# A nanobody against an ArsR/SmtB family transcription factor

The starting design was a 124-residue nanobody (VHH), modelled with all three CDR loops against an ArsR/SmtB family transcription factor from the Rhizobium/Agrobacterium group. All structures and binding effects here were computed, not measured.

Target sequence: MRDFTFHPKNASALLNLLAHPARLRVLELVSETEWDVNSLATAVGLKQSALSQHLKKLRDAELVETRRDRQTVLYFCRQEAVGKILKTLRALAHLQGEKRFRRD

Starting design: EVQLVESGGGLVQPGGSLRLSCAASGFSFNGPYFIGWVRRAPGKGEELVARIALLIGSTSYADSVKGRFTISADISKNTAYLQMNSLRVEDTAVYYCARLSYPESGEALTVDYWGQGTLVTVSS

Predicted complex (target, then binder):
């Protein structure tokens, strides 16, 4: 099955989209639970205008989606690939941090 | 300048197939964009028939065409396609290729750029 075809240009574009600390943090949070924009801005430490610009980039890639709960718009990520990338990054950082910074 | 150029429309009998193409210029398909097909039938308004999120390849379809239409994209050719199978008379419309995005506030995709449209006629 060819449901994943590796295209370096497309993969690079995805990685470039993720290559921002705020967007990585947003994806961590919205992959675990749903967030309204005010709570998410507070959790990420951004003004709402800055968060909205990051969210637009993520929404235009369909890495982040929205749904309405009464009067509140909730942001979430259901993309399995994002979860796999975040897990890999945490595993790599854990391995390298333990080897390099332990008891210098 | 962003341009979207459709091709592949025409006359087809019910039950037949057509493949529409949308050649894009002024931007690259290897980015965070939506491409969609919007149709306008006489007296029926606009309907977003299919869309693809170019970066991750995910697709979405209107209920009226699920199982019959397939949207796809060829990143290397900067071209999107709509494969239309099992065509019905009610599929007769002008089909527009569109680049879509979300507004900063708001829930619905909006059209940033329209193609010129290509006529599909399904008739005996």
């Amino acid at each position: 099955m060819r449901d994943f075809t590796f295209h370096p240009k497309n993969a690079s574009a995805l990685l470039n989209l993720l290559a921002h600390p705020a967007r990585l943090r947003v994806l961590e949070l919205v992959s675990e639970t749903e967030w309204d924009v005010n709570s998410l801005a507070t959790a990420v430490g951004l003004k709402q205008s800055a968060l909205s610009q990051h969210l637009k980039k993520l929404r235009d890639a369909e890495l982040v989606e929205t749904r309405r709960d009464r009067q509140t718009v909730l942001y979430f990520c259901r993309q399995e690939a994002v979860g796999k990338i975040l897990k890999t990054l945490r595993a790599l950082a854990h391995l390298q941090g333990e080897k390099r910074f332990r008891r210098d | 300048e962003v341009q979207l150029v459709e091709s592949g429309g025409g006359l087809v009998q019910p039950g037949g197939s057509l493949r529409l193409s949308c050649a894009a210029s002024g931007f690259s398909f290897n980015g965070p964009y939506f491409i969609g097909w919007v149709r306008r039938a006489p007296g029926k308004g606009e309907e977003l028939v299919a869309r693809i999120a170019l970066l991750i390849g995910s697709t979405s379809y209107a209920d009226s065409v699920k199982g019959r239409f397939t949207i796809s994209a060829d990143i290397s050719k900067n071209t999107a396609y709509l494969q239309m199978n099992s065509l019905r008379v009610e599929d007769t419309a002008v089909y527009y290729c569109a680049r879509l995005s979300y507004p900063e506030s708001g829930e619905a995709l909006t059209v940033d750029y329209w193609g010129q449209g290509t006529l599909v006629t399904v008739s005996s």

Numbering is sequential along each chain, not by an antibody scheme. The binder's F34, R51, A53, I56 and S58 surrounded target E62, while its L55 lay against target A13, L14 and A61. In CDR1, N30 and P32 rested on target K9 and A61, respectively. CDR3 reached target K56, R59, D60 and R68.

## CDR3 beside the target helix

With S105G in the binder, binding was expected to increase greatly relative to the start. The serine had no steady target contact, and the glycine only grazed target R59, so contacts did not explain the gain. Glycine may have allowed a turn that is difficult with a side chain. This became the working design.

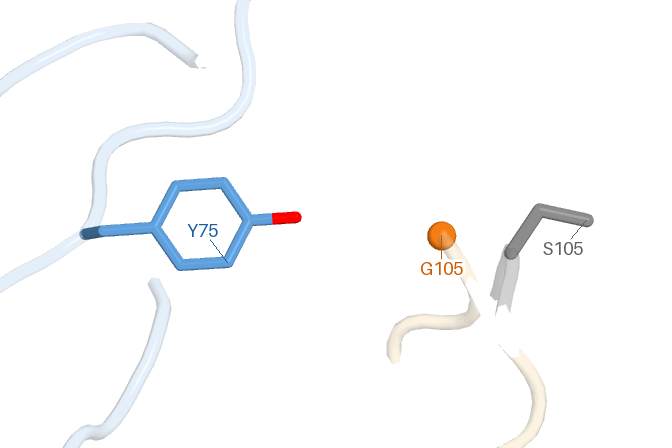
S105G near target Y75, with the old side chain in gray, the new residue in orange and target residues in blue. Here and below, any dashes link polar atoms that lie close in one sampled model; the text goes by what most predictions agree on, which may be fewer bonds.

In the predictions, S101K appeared to compromise binding severely. Serine had brushed target K56 and D60, whereas the lysine variant could not be placed reliably. A long, positive side chain may have been hard to fit beside K56. S101 stayed.

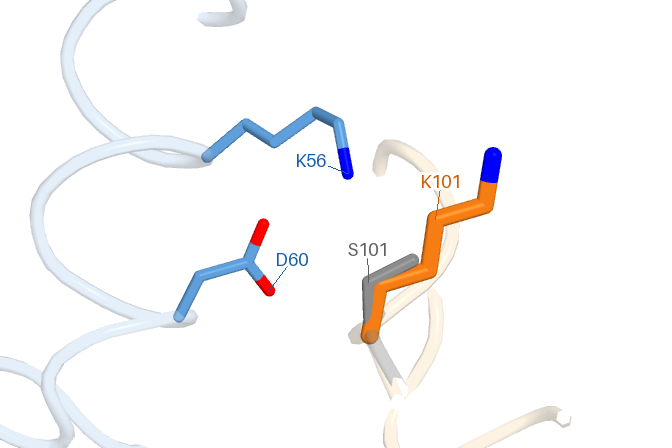
S101K laid onto the earlier design's pose, with target K56 and D60.

For E104S, predicted binding went down. Glutamate had lightly touched target S52, Q53 and K56, but serine made no lasting contact, possibly losing an attraction to the lysine. E104 was retained.

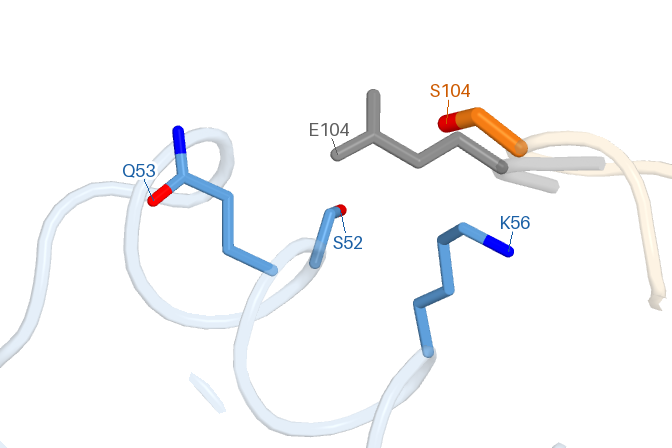
E104S with target S52, Q53 and K56.

## The loops around target E62, N10 and K56

R51L in CDR2, compared with the working design, produced much looser predicted binding. Arginine had formed a salt bridge with target E62, and with leucine no dependable binding arrangement emerged. The charge pair probably helped anchor the binder, and R51 was kept.

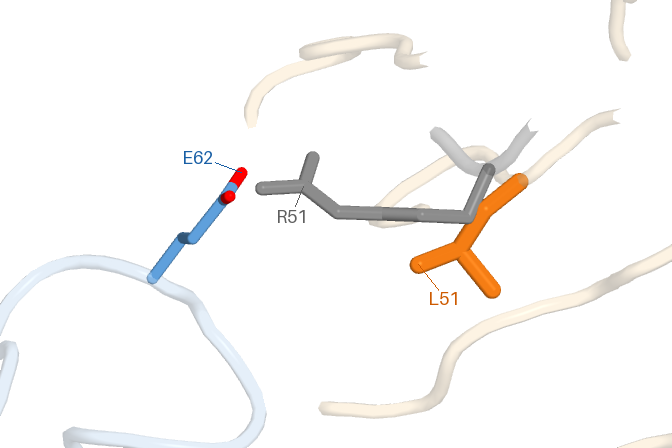
R51L with target E62.

When the binder took on N30D in CDR1, the result was a predicted improvement in binding. Aspartate still rested against target K9 and added a hydrogen bond, involving backbone, to target N10. Its negative charge may also have suited the lysine. The working design became N30D/S105G.

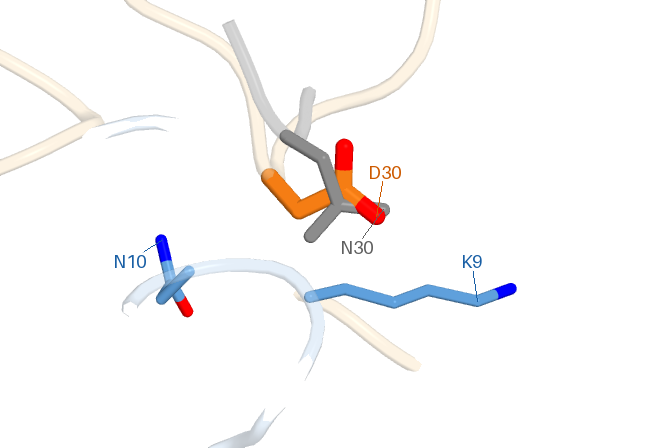
N30D with target K9 and N10.

Modelled binding after E104D in CDR3 was weaker. Glutamate had by now lain against target K56, while the shorter aspartate only skimmed S52 and K56. New packing of binder D30 on target N10 and a hydrogen bond from binder S101 to target K56 did not compensate. Together with E104S, this suggested that reach mattered and charge alone was insufficient. The mutation was dropped.

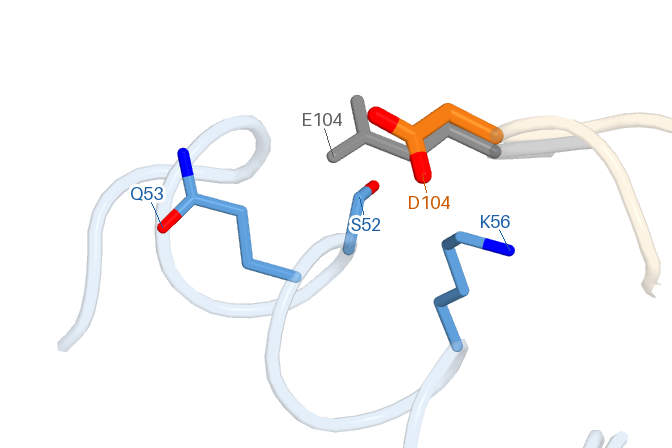
E104D with target S52, Q53 and K56.

## CDR1 and CDR3 around target D60

Once F34K was introduced in CDR1, binding was expected to decrease relative to the working design. Phenylalanine had covered target D60 and E62; lysine kept the D60 contact and made a salt bridge with E62. The ring's broad surface was perhaps worth more than another positive partner for a glutamate already paired with binder R51. F34 remained.

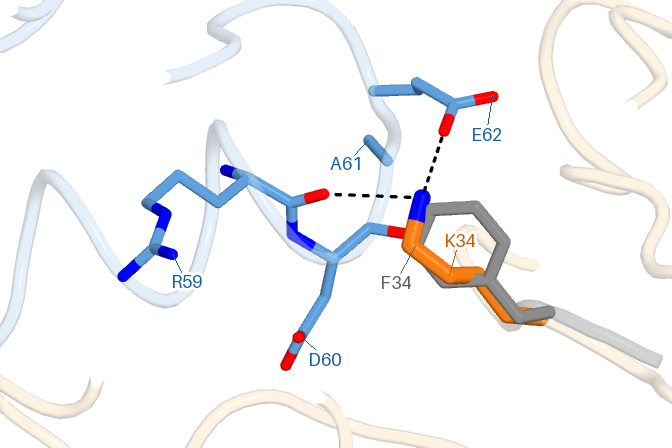
F34K with target R59, D60, A61 and E62.

Y102Q in CDR3 appeared to boost computed binding. Both residues leaned on target R59, but the backbone-mediated hydrogen bonds moved from target K56 and D60 to R59 and D60, and the pose shifted. Binder P32, L55 and framework I75 gained contacts with target K57, L17 and N10, respectively, while binder D30, L55 and I56 lost their packing on target K9, L14 and Q79. The benefit may have come from this overall reseating. The working design became N30D/Y102Q/S105G.

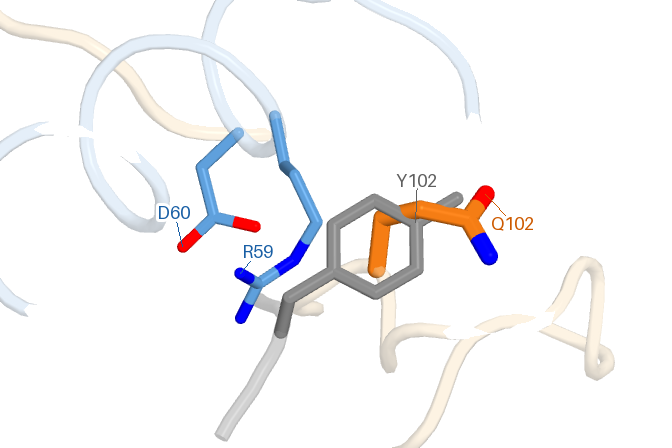
Y102Q with target R59 and D60.

With P32L in CDR1, predicted binding fell sharply. Proline had sat against target K57 and A61; leucine kept K57 but exchanged A61 for L17. Binder L55 meanwhile moved from target L17 to L14. The larger residue may have displaced its neighbour, or the loop may have needed proline's rigidity. P32 was kept.

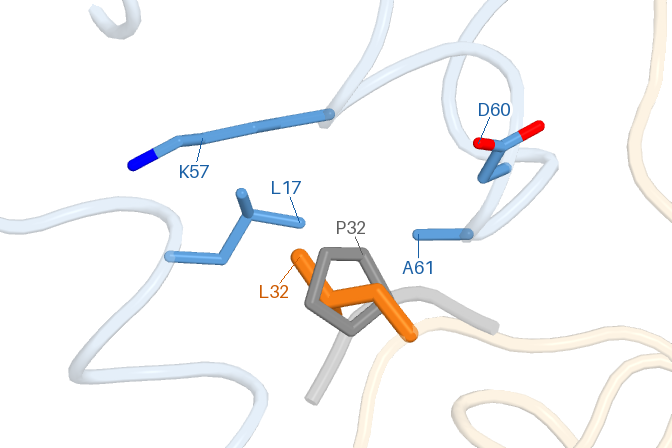
P32L with target L17, K57, D60 and A61.

S101G in CDR3 produced far looser modelled binding than the working design. Serine's contacts with target K56 and D60 were faint, yet the glycine variant had no reliable pose. Since lysine had also fared badly, the position seemed to need a small residue with less backbone freedom than glycine. Serine stayed.

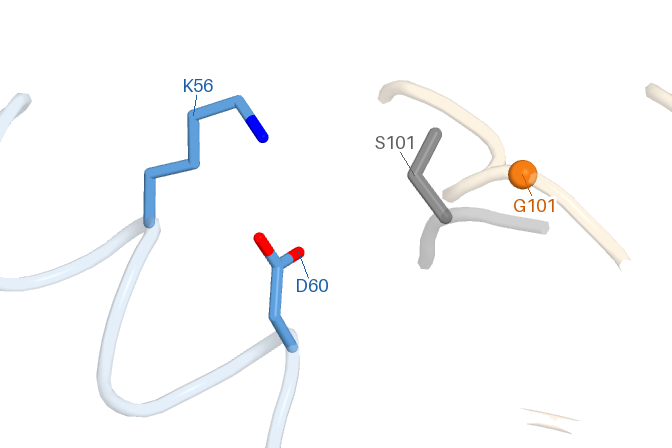
S101G with target K56 and D60.

## Contacts with the target's loops and strands

Giving the binder I56K in CDR2 resulted in a large predicted loss of binding. Lysine preserved isoleucine's packing on target E62 and added hydrogen bonds to that residue's backbone and to target Q79. Other contacts appeared, including a salt bridge from binder D112 to target K56, but binder I75 and Q102 lost their packing on target N10 and R59. Those losses, or the cost of partly burying a charge, may have outweighed the new bonds. I56 was retained.

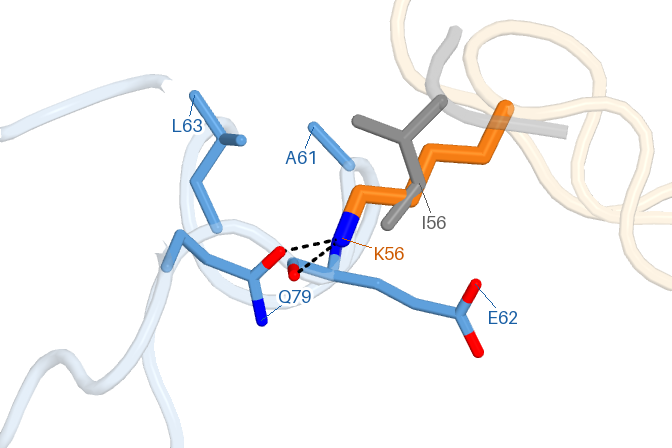
I56K with target A61, E62, L63 and Q79.

Computed binding after G106V in CDR3 was much weaker. Glycine had a backbone hydrogen bond to target strand residue T66, which valine merely grazed. Binder P32 gained contact with target D60, but binder E104 lost the packing and salt bridge it now made with target R59. The branched side chain probably distorted the loop, and it was not carried forward.

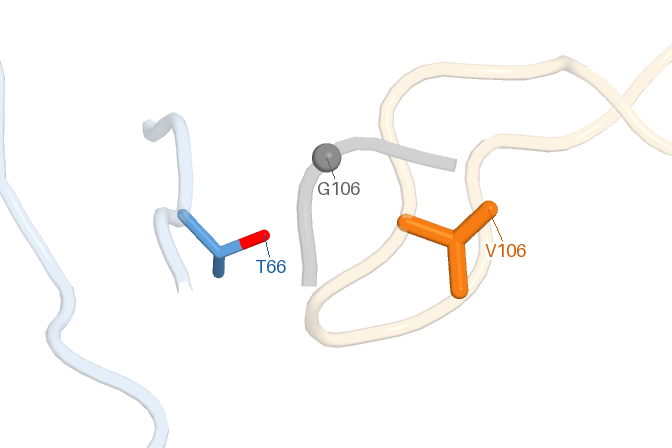
G106V with target T66.

## Backbone contacts at target D60 and T66

With Y33F in CDR1, binding was expected to stay about level with the working design. Tyrosine had scarcely met target D60, while phenylalanine made a backbone-to-backbone hydrogen bond with it. That bond does not involve the ring, and the tyrosine hydroxyl seemed dispensable. The working design kept Y33.

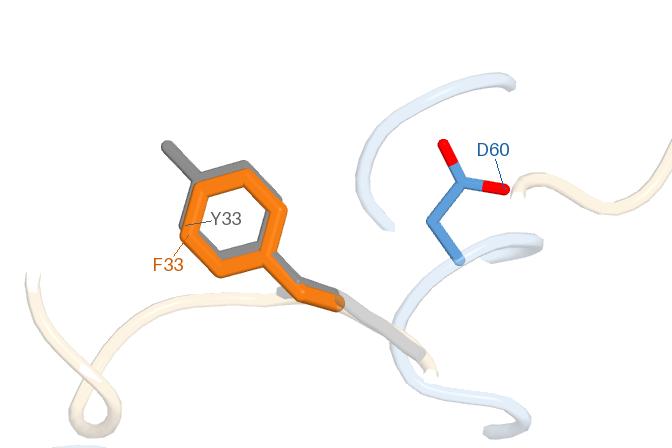
Y33F with target D60.

G105V in CDR3 appeared to compromise predicted binding heavily. Glycine had a backbone hydrogen bond to target T66 in the working design, and the valine variant could not be positioned with confidence. This fitted the earlier inference that the turn favored glycine, which stayed.

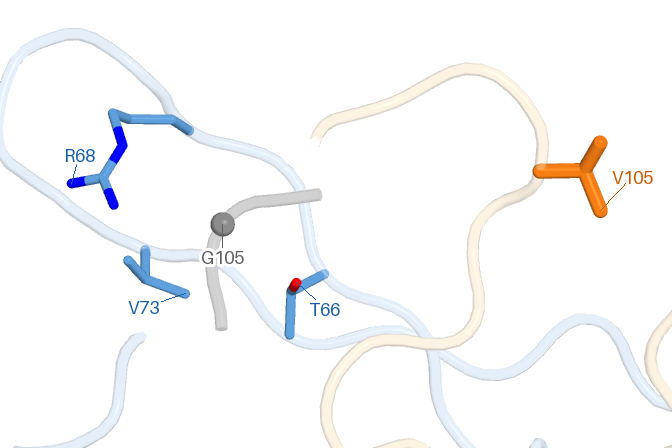
G105V laid onto the earlier design's pose, with target T66, R68 and V73.

## CDR2 at the hydrophobic patch and target E62

For L55F, modelled binding dropped steeply. Leucine had fitted against target A13, L17 and A61, and phenylalanine also reached target F4, L14 and L63. However, binder P32, I75 and Q102 lost their packing on target K57, N10 and R59. The ring may have won local contact by levering the rest of the interface away. L55 was kept.

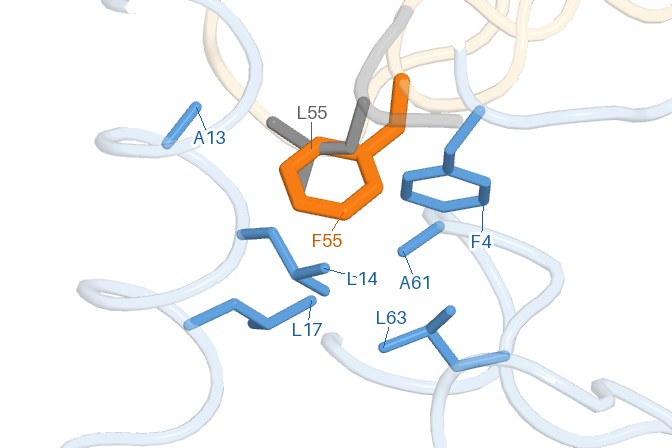
L55F with target F4, A13, L14, L17, A61 and L63.

R51Q, compared with the working design, produced looser predicted binding. The salt bridge to target E62 disappeared, and glutamine found no steady partner. Neither this polar residue nor leucine had replaced arginine, pointing to a need for its charge and reach. R51 remained.

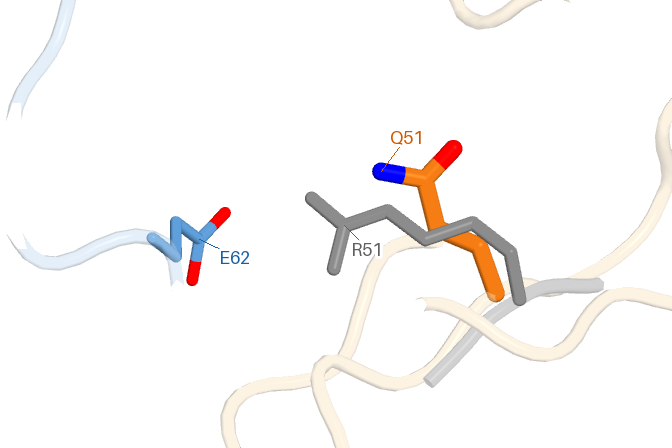
R51Q with target E62.

## The CDR3 turn against the strands

When the binder took on G105D, the result was a large predicted loss of binding. The backbone hydrogen bond to target T66 gave way to glancing contacts with T66, R68 and V73. Binder E104 gained a backbone hydrogen bond to T66, and binder I75 met target K9, but E104 lost its packing and salt bridge with target R59. Aspartate, like serine and valine, may have strained the turn, and it was rejected.

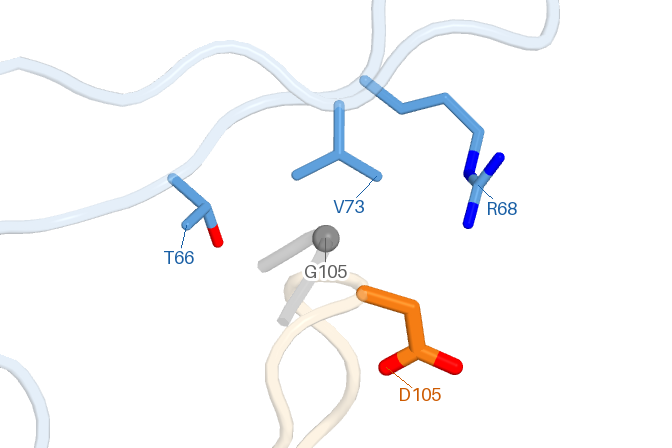
G105D with target T66, R68 and V73.

## The whole interface

The best design was N30D/Y102Q/S105G, with a confidently modelled interface and far better predicted binding than the start.

Final design: EVQLVESGGGLVQPGGSLRLSCAASGFSFDGPYFIGWVRRAPGKGEELVARIALLIGSTSYADSVKGRFTISADISKNTAYLQMNSLRVEDTAVYYCARLSQPEGGEALTVDYWGQGTLVTVSS

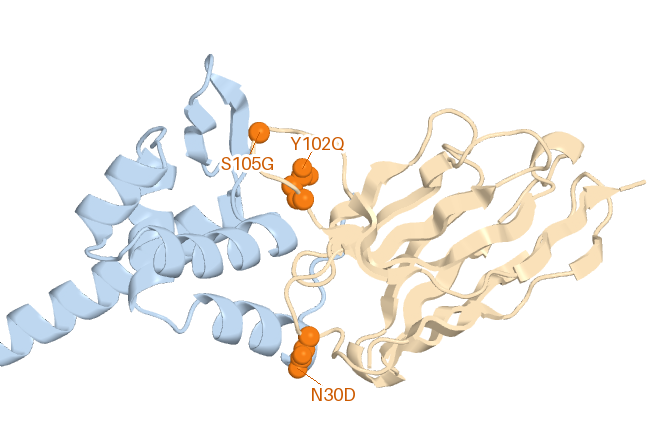
The final complex, with the target in pale blue, the binder in pale orange and the side chains that differ from the start as orange spheres.

The predictions favored a binder that surrounded target E62 with an arginine salt bridge from position 51 and nonpolar packing from F34 and I56, alongside the untested A53 and S58. On the target's helices, they favored proline at binder position 32, leucine at 55 and aspartate over asparagine at 30. In CDR3, they favored serine at 101, glutamine over tyrosine at 102, and glycines at 105 and 106 for backbone bonds to target T66. Position 104 did best as glutamate, which finally engaged target R59, V73 and Y75.

They disfavored lysine at 34, 56 or 101, glycine at 101, neutral residues at 51, shorter ones at 104, extra bulk at 32 or 55, and side chains in the glycine turn. Added contacts did not by themselves mean better predicted binding.